Minibinder design against a Patescibacteria mRNA interferase

The target was an mRNA interferase from the Patescibacteria group.

Target sequence: MKPGDIWIVHIPELGTHEQSGVRPAVIVASVTKTIVTIIPCTSNKAALRFPFTLSITPTEKNGLTSTSIALIFHIRAIDTSLLKKKAGELSKKDFASIKKEARKLIG

Starting binder sequence: SAVLRRFRRYYARMVEIAVRHENGDPDEALRRVAAVLREMADIRDPEFREMMSRSYLLGRADEREEGIPLALAALQSLGRLVREDQ

Modelled complex:
């Protein structure tokens, strides 16, 4: 499991209608053997109206089945037990786009 | 917007704390991140409050002590991500 991998994860979410469930996430870093930092994705294109989001187009290699919106301000560390299945890997170009958008979050 | 820039500055302070203390004293890093979160909690601007509510990190830290260590881990990961060879 490495930065830029796409995994299907179970995201528990309290207090919102849009963010719970099983969804793709981008692996950012392995923090420990049991803790990983991820950026979750949503299929809801309305998310693009918010800052710190970007669209990822499905490719054969990344394993996404539909256009997915990376929600960079939802970056979080989770227990690796919530990772269910590897879907694929982002291209170097798409992961570079993630980094560029993440730079905007921290100024 | 000015509110967005203010929010980003707080976020950047937390990332800097997390990266600077990566190999240092984790209790000090936790205390300093918690202090920034307390400053942010005092801001009453509704737009600022909305941005706070959208950030998973800030909501987790607001859920007390257990959330702050995970927030620190994510902040460290974010700092490393943006400082790579790209």
């Amino acid at each position: 499991m490495k930065p830029g991998d796409i995994w299907i994860v179970h995201i528990p979410e309290l207090g919102t209608h849009e963010q719970s469930g099983v969804r793709p996430a981008v692996i950012v870093a392995s923090v420990t053997k049991t803790i990983v930092t991820i950026i979750p994705c949503t299929s809801n294109k309305a998310a693009l109206r918010f800052p710190f989001t970007l669209s990822i187009t499905p490719t054969e290699k990344n394993g996404l089945t539909s256009t997915s919106i990376a929600l960079i301000f939802h970056i979080r560390a989770i227990d690796t037990s919530l990772l269910k299945k590897k879907a694929g890997e982002l291209s170097k170009k798409d992961f570079a786009s993630i980094k560029k958008e993440a730079r905007k979050l921290i100024g | 917007s000015a509110v967005l820039r203010r929010f980003r500055r707080y976020y950047a302070r937390m990332v800097e704390i997390a990266v600077r203390h990566e190999n240092g004293d984790p209790d000090e890093a936790l205390r300093r991140v918690a202090a920034v979160l307390r400053e942010m909690a005092d801001i009453r601007d509704p737009e600022f409050r909305e941005m706070m509510s959208r950030s998973y990190l800030l909501g987790r830290a607001d859920e007390r002590e257990e959330g702050i260590p995970l927030a620190l881990a994510a902040l460290q990961s974010l700092g490393r991500l943006v400082r790579e060879d790209q």

All structures here, and every gain, loss or lack of change, were computed rather than measured.

In trial 1, the interaction made by the L4Y+S77E variant was predicted to lose a great deal of strength against the starting design. The binder's L4 had rested on target F52, and its S77 had hydrogen-bonded to target T37. The variant could not be placed reliably on the target. A longer, charged glutamate may have fitted poorly beside T37, but the two replacements could not be judged separately. The starting sequence remained the working design.

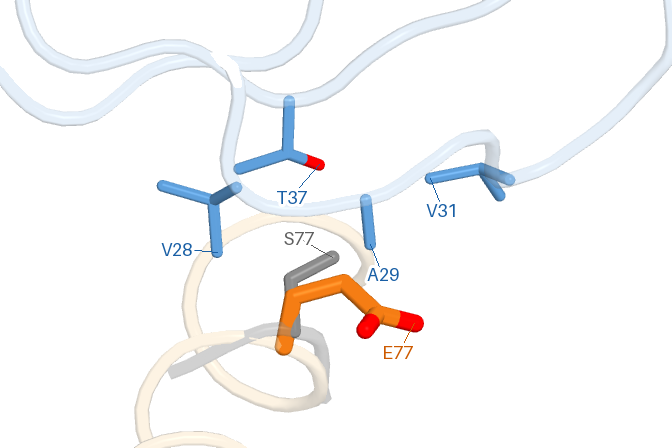
S77E near target V28, A29, V31 and T37, with the old side chain in gray, the new one in orange and target residues in blue. Throughout, dashed lines are the polar contacts of just the one model drawn; a bond that most other predictions lack is treated as absent in the text.

In trial 2, scoring R8Y suggested poorer binding to the target. The arginine had lain against target F52 and hydrogen-bonded to the backbone of target K104. Tyrosine gave up that bond and lay against target P51, F52 and F73. Binder Y11 gained contact with target F73, while binder L4, R54 and Y56 each lost a contact. It was unclear which of these changes caused the decline, and R8Y was dropped.

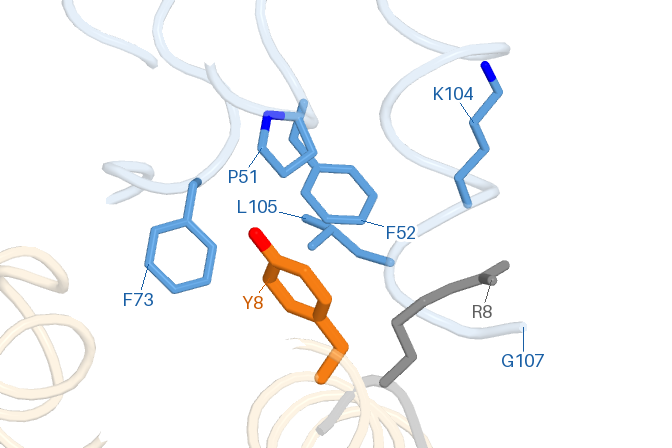
R8Y with target P51, F52, F73, K104 and L105.

In trial 3, with D27E+L78F+L81V, predicted recognition of the target was far poorer. Binder D27 had made no lasting contact, but L78 had sat against target I75 and I106, and L81 against target V28, F95 and K99. No dependable complex emerged. A bulkier ring and a shorter, branched side chain may have spoiled the fit of the binder's fourth helix, although no single replacement could be blamed. None was kept.

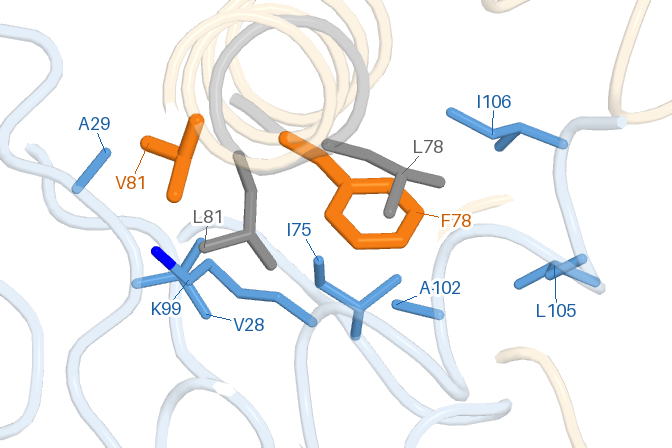
L78F+L81V with target V28, I75, K99, A102 and I106.

In trial 4, the computed affinity of the V15A+L70V variant came out far behind the working design. Binder V15, in the first helix, had touched target I106, and L70, in a loop, had touched target I35 and A77. The variant's position on the target was uncertain. Both replacements shortened a nonpolar side chain, so lost hydrophobic contact was a plausible cause. The pair was discarded.

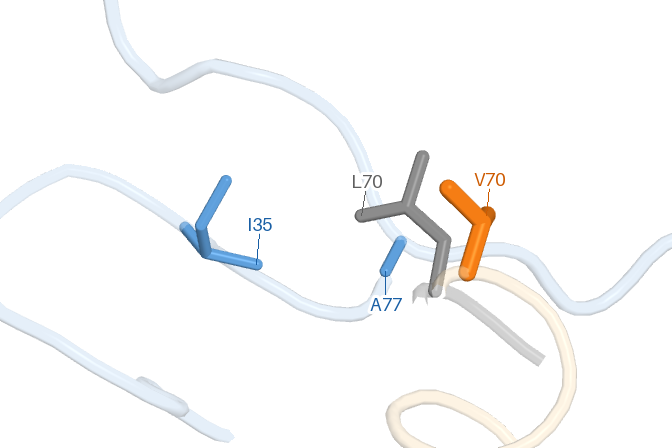
L70V beside target I35 and A77.

In trial 5, R8I+A12Y+L81S was worth a look because it was predicted to impair binding severely. Isoleucine could not reproduce the arginine's hydrogen bond to the target K104 backbone. Tyrosine added a large ring where alanine had met target I106, and serine put a small polar group where leucine had met target V28, F95 and K99. Any of these might have mattered, and no trustworthy model was available to decide. The working design stayed as it was.

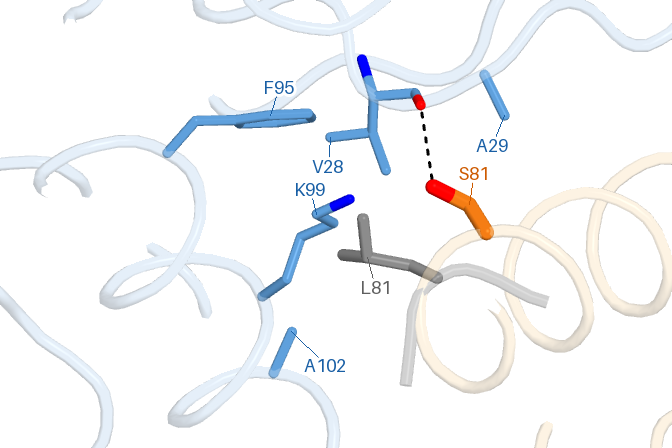
L81S with target V28, A29, F95, K99 and A102.

In trial 6, with R54E, the binder's modelled hold on the target was essentially unchanged. In this loop, arginine had touched target F50 and F73, and its backbone had hydrogen-bonded to target H74. Glutamate lost the contact with F50, kept the rest and added a hydrogen bond to H74. Binder Y56 came away from H74, and binder E84 lost its salt bridge to target K99. Gains and losses apparently balanced despite the charge reversal, and R54E was not adopted.

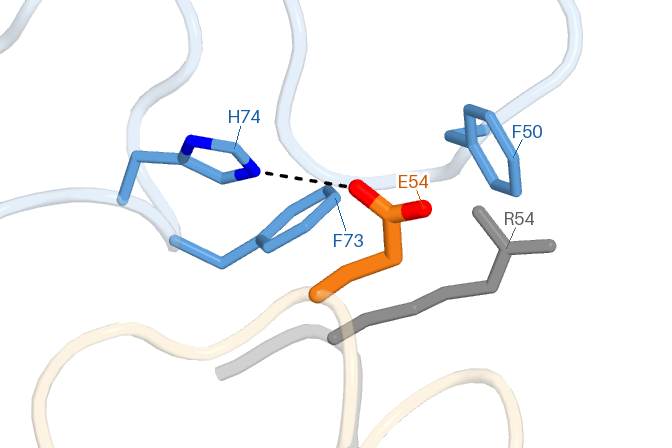
R54E with target F50, F73 and H74.

In trial 7, the interaction made by the R8F+Y56F variant gained predicted strength over the working design. Binder F8 exchanged the arginine's hydrogen bond for a place against target P51, F52 and F73, while F56 lost the tyrosine's contacts with target H74 and R76. The binder shifted, and its Y11 now met target F73 and hydrogen-bonded to that residue's backbone. Tyrosine at position 8 had reached the same residues and fared worse, so those ring contacts alone did not explain the gain. Both replacements entered the working design.

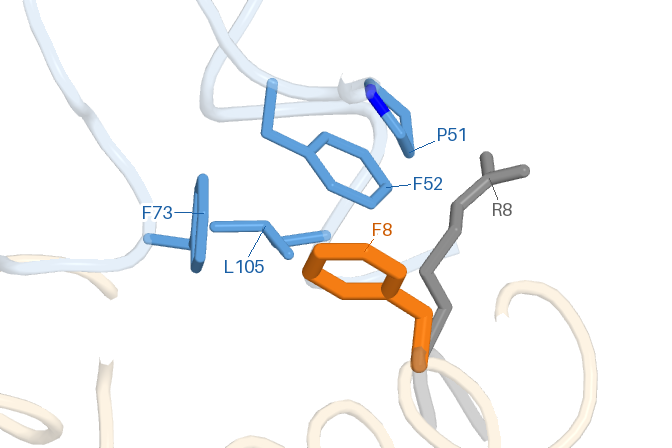
R8F with target P51, F52, F73 and L105, the old binder overlaid on the new pose.

In trial 8, scoring A12I suggested better binding to the target. The alanine had only grazed target L105, and isoleucine just grazed target F52 as well. Binder V19 gained contact with target I106, while binder D85 lost its contact and salt bridge with target K99. A larger nonpolar side chain may have helped the first helix settle on this hydrophobic surface, though such light contacts explained little. A12I was carried forward.

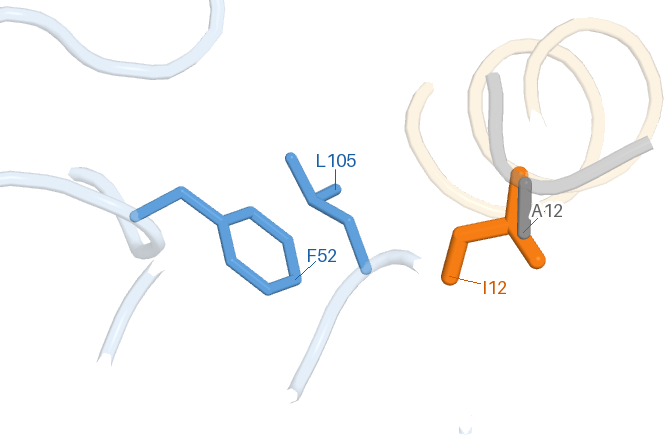
A12I near target F52 and L105.

In trial 9, with F8R+E50F+A74P, predicted recognition of the target was better. The restored arginine traded the ring's contacts with target P51 and F73 for contact with target L105 and hydrogen bonds to the backbone of K104 and L105, while staying on target F52. In the third helix, binder E50 had made no lasting contact. Its replacement lay against target F50 and F73, with a backbone hydrogen bond to target H74. Proline kept the alanine's contacts with target I75 and R76. The binder shifted again, bringing its F7 onto target F73 and L105. The new aromatic cluster was a plausible benefit, but credit could not be divided. All three replacements joined the working design.

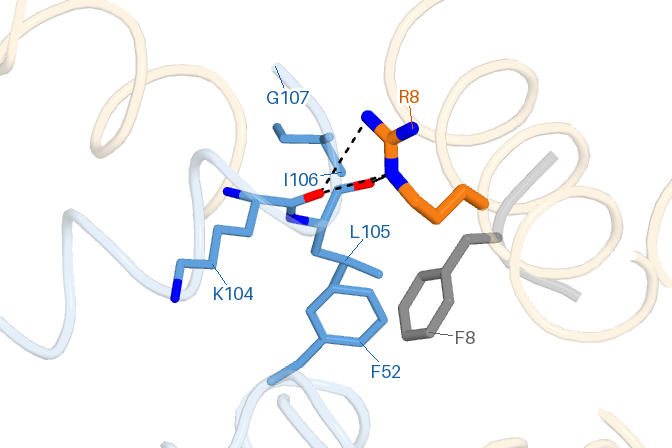
F8R with target F52, K104, L105, I106 and G107, the old binder overlaid on the new pose.

In trial 10, the computed affinity of the Q86N variant came out about even with the working design. Neither amide at the binder's C terminus made lasting contact with the target, which probably explained the indifference. Binder R8 lost its side-on contact with target L105, and binder E66 its hydrogen bond to target T32, at no evident cost. Q86 was retained.

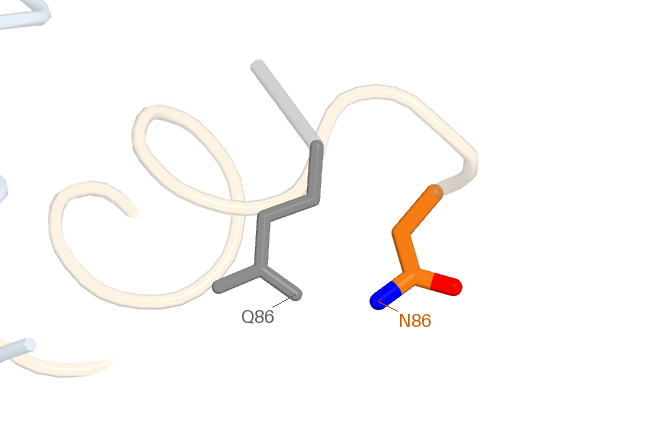
Q86N, with the old binder overlaid on the new pose and no target residue near enough to draw.

In trial 11, F50L was worth a look because it was predicted to impair binding severely. Leucine still touched target F50, but lost the phenylalanine's contact with target F73 and its backbone bond to target H74. Binder R54 moved in to make similar contacts, yet binder F7 left target F73, and binder E47 and M51 left target F50. The broad, flat ring seemed to hold this cluster together in a way that a smaller aliphatic side chain could not. The phenylalanine stayed.

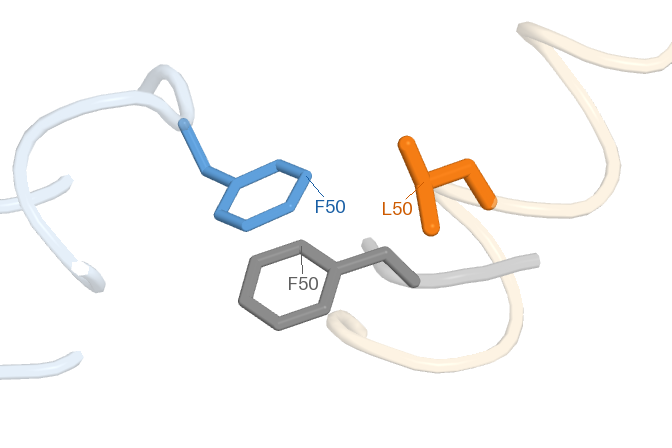
Binder F50L beside target F50, the old binder overlaid on the new pose.

In trial 12, with Y11F+F50M+S77H, the binder's modelled hold on the target was far weaker. Binder F11 kept only target L105, losing the tyrosine's contact with target F73 and I106 and its bond to the F73 backbone. Methionine, like leucine, reached only target F50. Histidine preserved the serine's hydrogen bond to target T37 and also touched target A29. The binder shifted, and its E47 and M51 again left target F50. The resemblance to F50L cast suspicion on the methionine without isolating it. The variant was set aside.

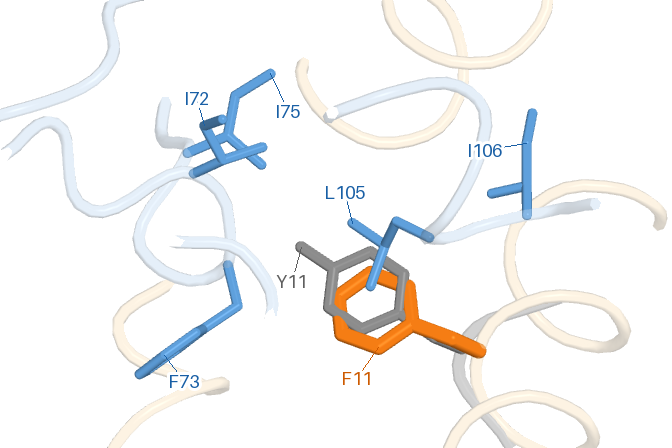
Y11F from the triple variant, with target I72, F73, I75, L105 and I106.

In trial 13, the interaction made by Y11F alone was predicted to keep roughly the strength of the working design. Removing the hydroxyl removed the bond to the target F73 backbone, but the ring stayed against target F73 and L105 and exchanged I106 for F52. Binder R8 lost its bonds to the target backbone, while binder L4 and I12 gained nonpolar contacts. The ring appeared to be sufficient here, perhaps helped by that extra packing. Y11 was retained.

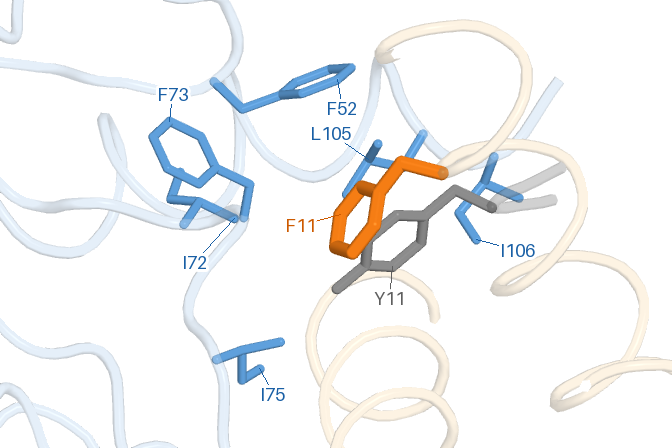
Y11F alone, with target F52, I72, F73, I75, L105 and I106.

In trial 14, scoring Y11F+F50M suggested much poorer binding to the target. Binder F11 touched target L105 and I106, but neither it nor M50 reached target F73. The backbone bond to target H74 was lost, and binder E47 and M51 again left target F50. Since Y11F alone had been neutral, the loss pointed to F50M, at least in this pairing. Methionine was nonpolar but presumably too narrow and flexible to stand in for the ring. The pair was not kept.

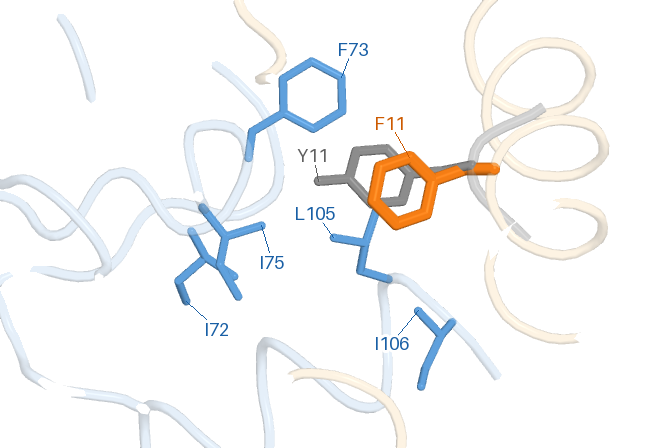
Y11F from the double variant, with target I72, F73, I75, L105 and I106.

In trial 15, with R54Q, predicted recognition of the target was far poorer. By this stage the backbone of binder R54 was hydrogen-bonded to target E18. Glutamine lost that bond and only brushed target H74, and binder E66 lost its bond to target T32. R54E had been tolerated in the starting design, so any need for arginine seemed specific to the loop's new arrangement. The contacts did not fully explain so large a drop. R54 stayed.

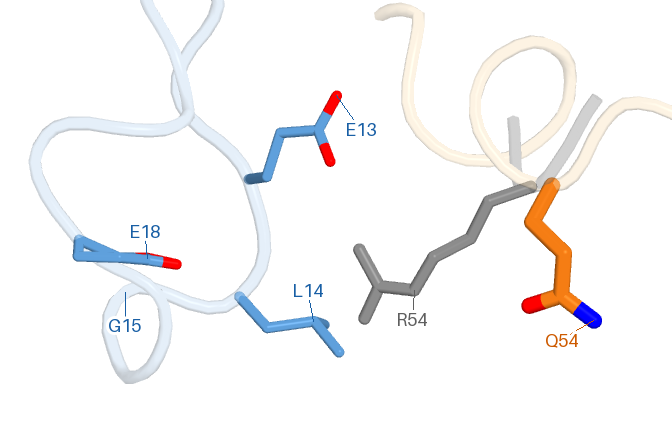
R54Q near target E13, L14, G15 and E18.

In trial 16, the computed affinity of the F50M+S77H variant came out far behind the working design. Histidine kept the bond to target T37 and added contact with target A29 and V31, but methionine again lost target F73 and H74. The binder shifted, and its Y11, E47 and M51 each lost a contact. Loss of the ring was the likeliest cause, while the effect of S77H alone remained unknown. Neither replacement was adopted.

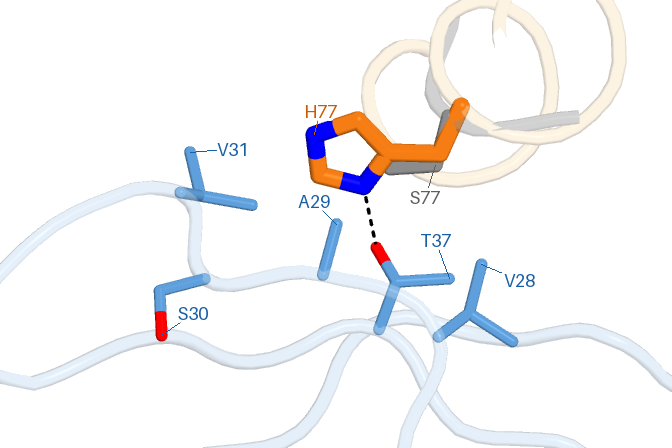
S77H with target V28, A29, S30, V31 and T37.

The best design overall came from trial 9. It carried A12I+E50F+Y56F+A74P, with position 8 back to arginine. It was predicted to bind far better than the starting design, and its interface was modelled with confidence.

Final binder sequence: SAVLRRFRRYYIRMVEIAVRHENGDPDEALRRVAAVLREMADIRDPEFRFMMSRSFLLGRADEREEGIPLALAPLQSLGRLVREDQ

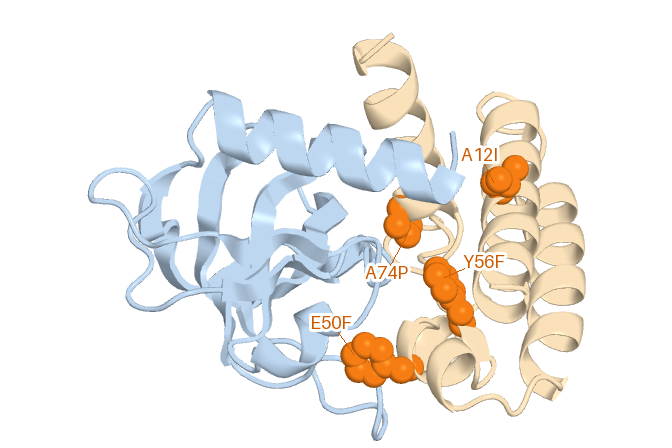
The final complex, with the target in pale blue, the binder in pale orange and side chains that differ from the start as orange spheres.

The predictions favored a binder that covered the hydrophobic surface formed by target F50, F52, F73, I75, L105 and I106. The clearest preference was for phenylalanine at binder position 50, against target F50 and F73 and flanked by binder F7 and M51. In the first helix, tyrosine or phenylalanine served at position 11, isoleucine outdid alanine at 12, and V15 lay against target I106. R8 combined nonpolar contact with bonds to the target backbone, although phenylalanine there had also been part of an improvement. In the final arrangement, arginine was favored over glutamine at 54, in the loop beside target E18.

The fourth helix supplied P74, L78, L81 and V82 for nonpolar packing, and S77 for a hydrogen bond to target T37. The predictions argued most directly against leucine or methionine at binder position 50, glutamine at 54 and tyrosine at 8. They also warned against shrinking V15, L70 or L81, enlarging L78 or putting a charge at 77, though those changes were only tried in combinations. Salt bridges to target K99 appeared dispensable, and shortening the binder's terminal side chain made no predicted difference.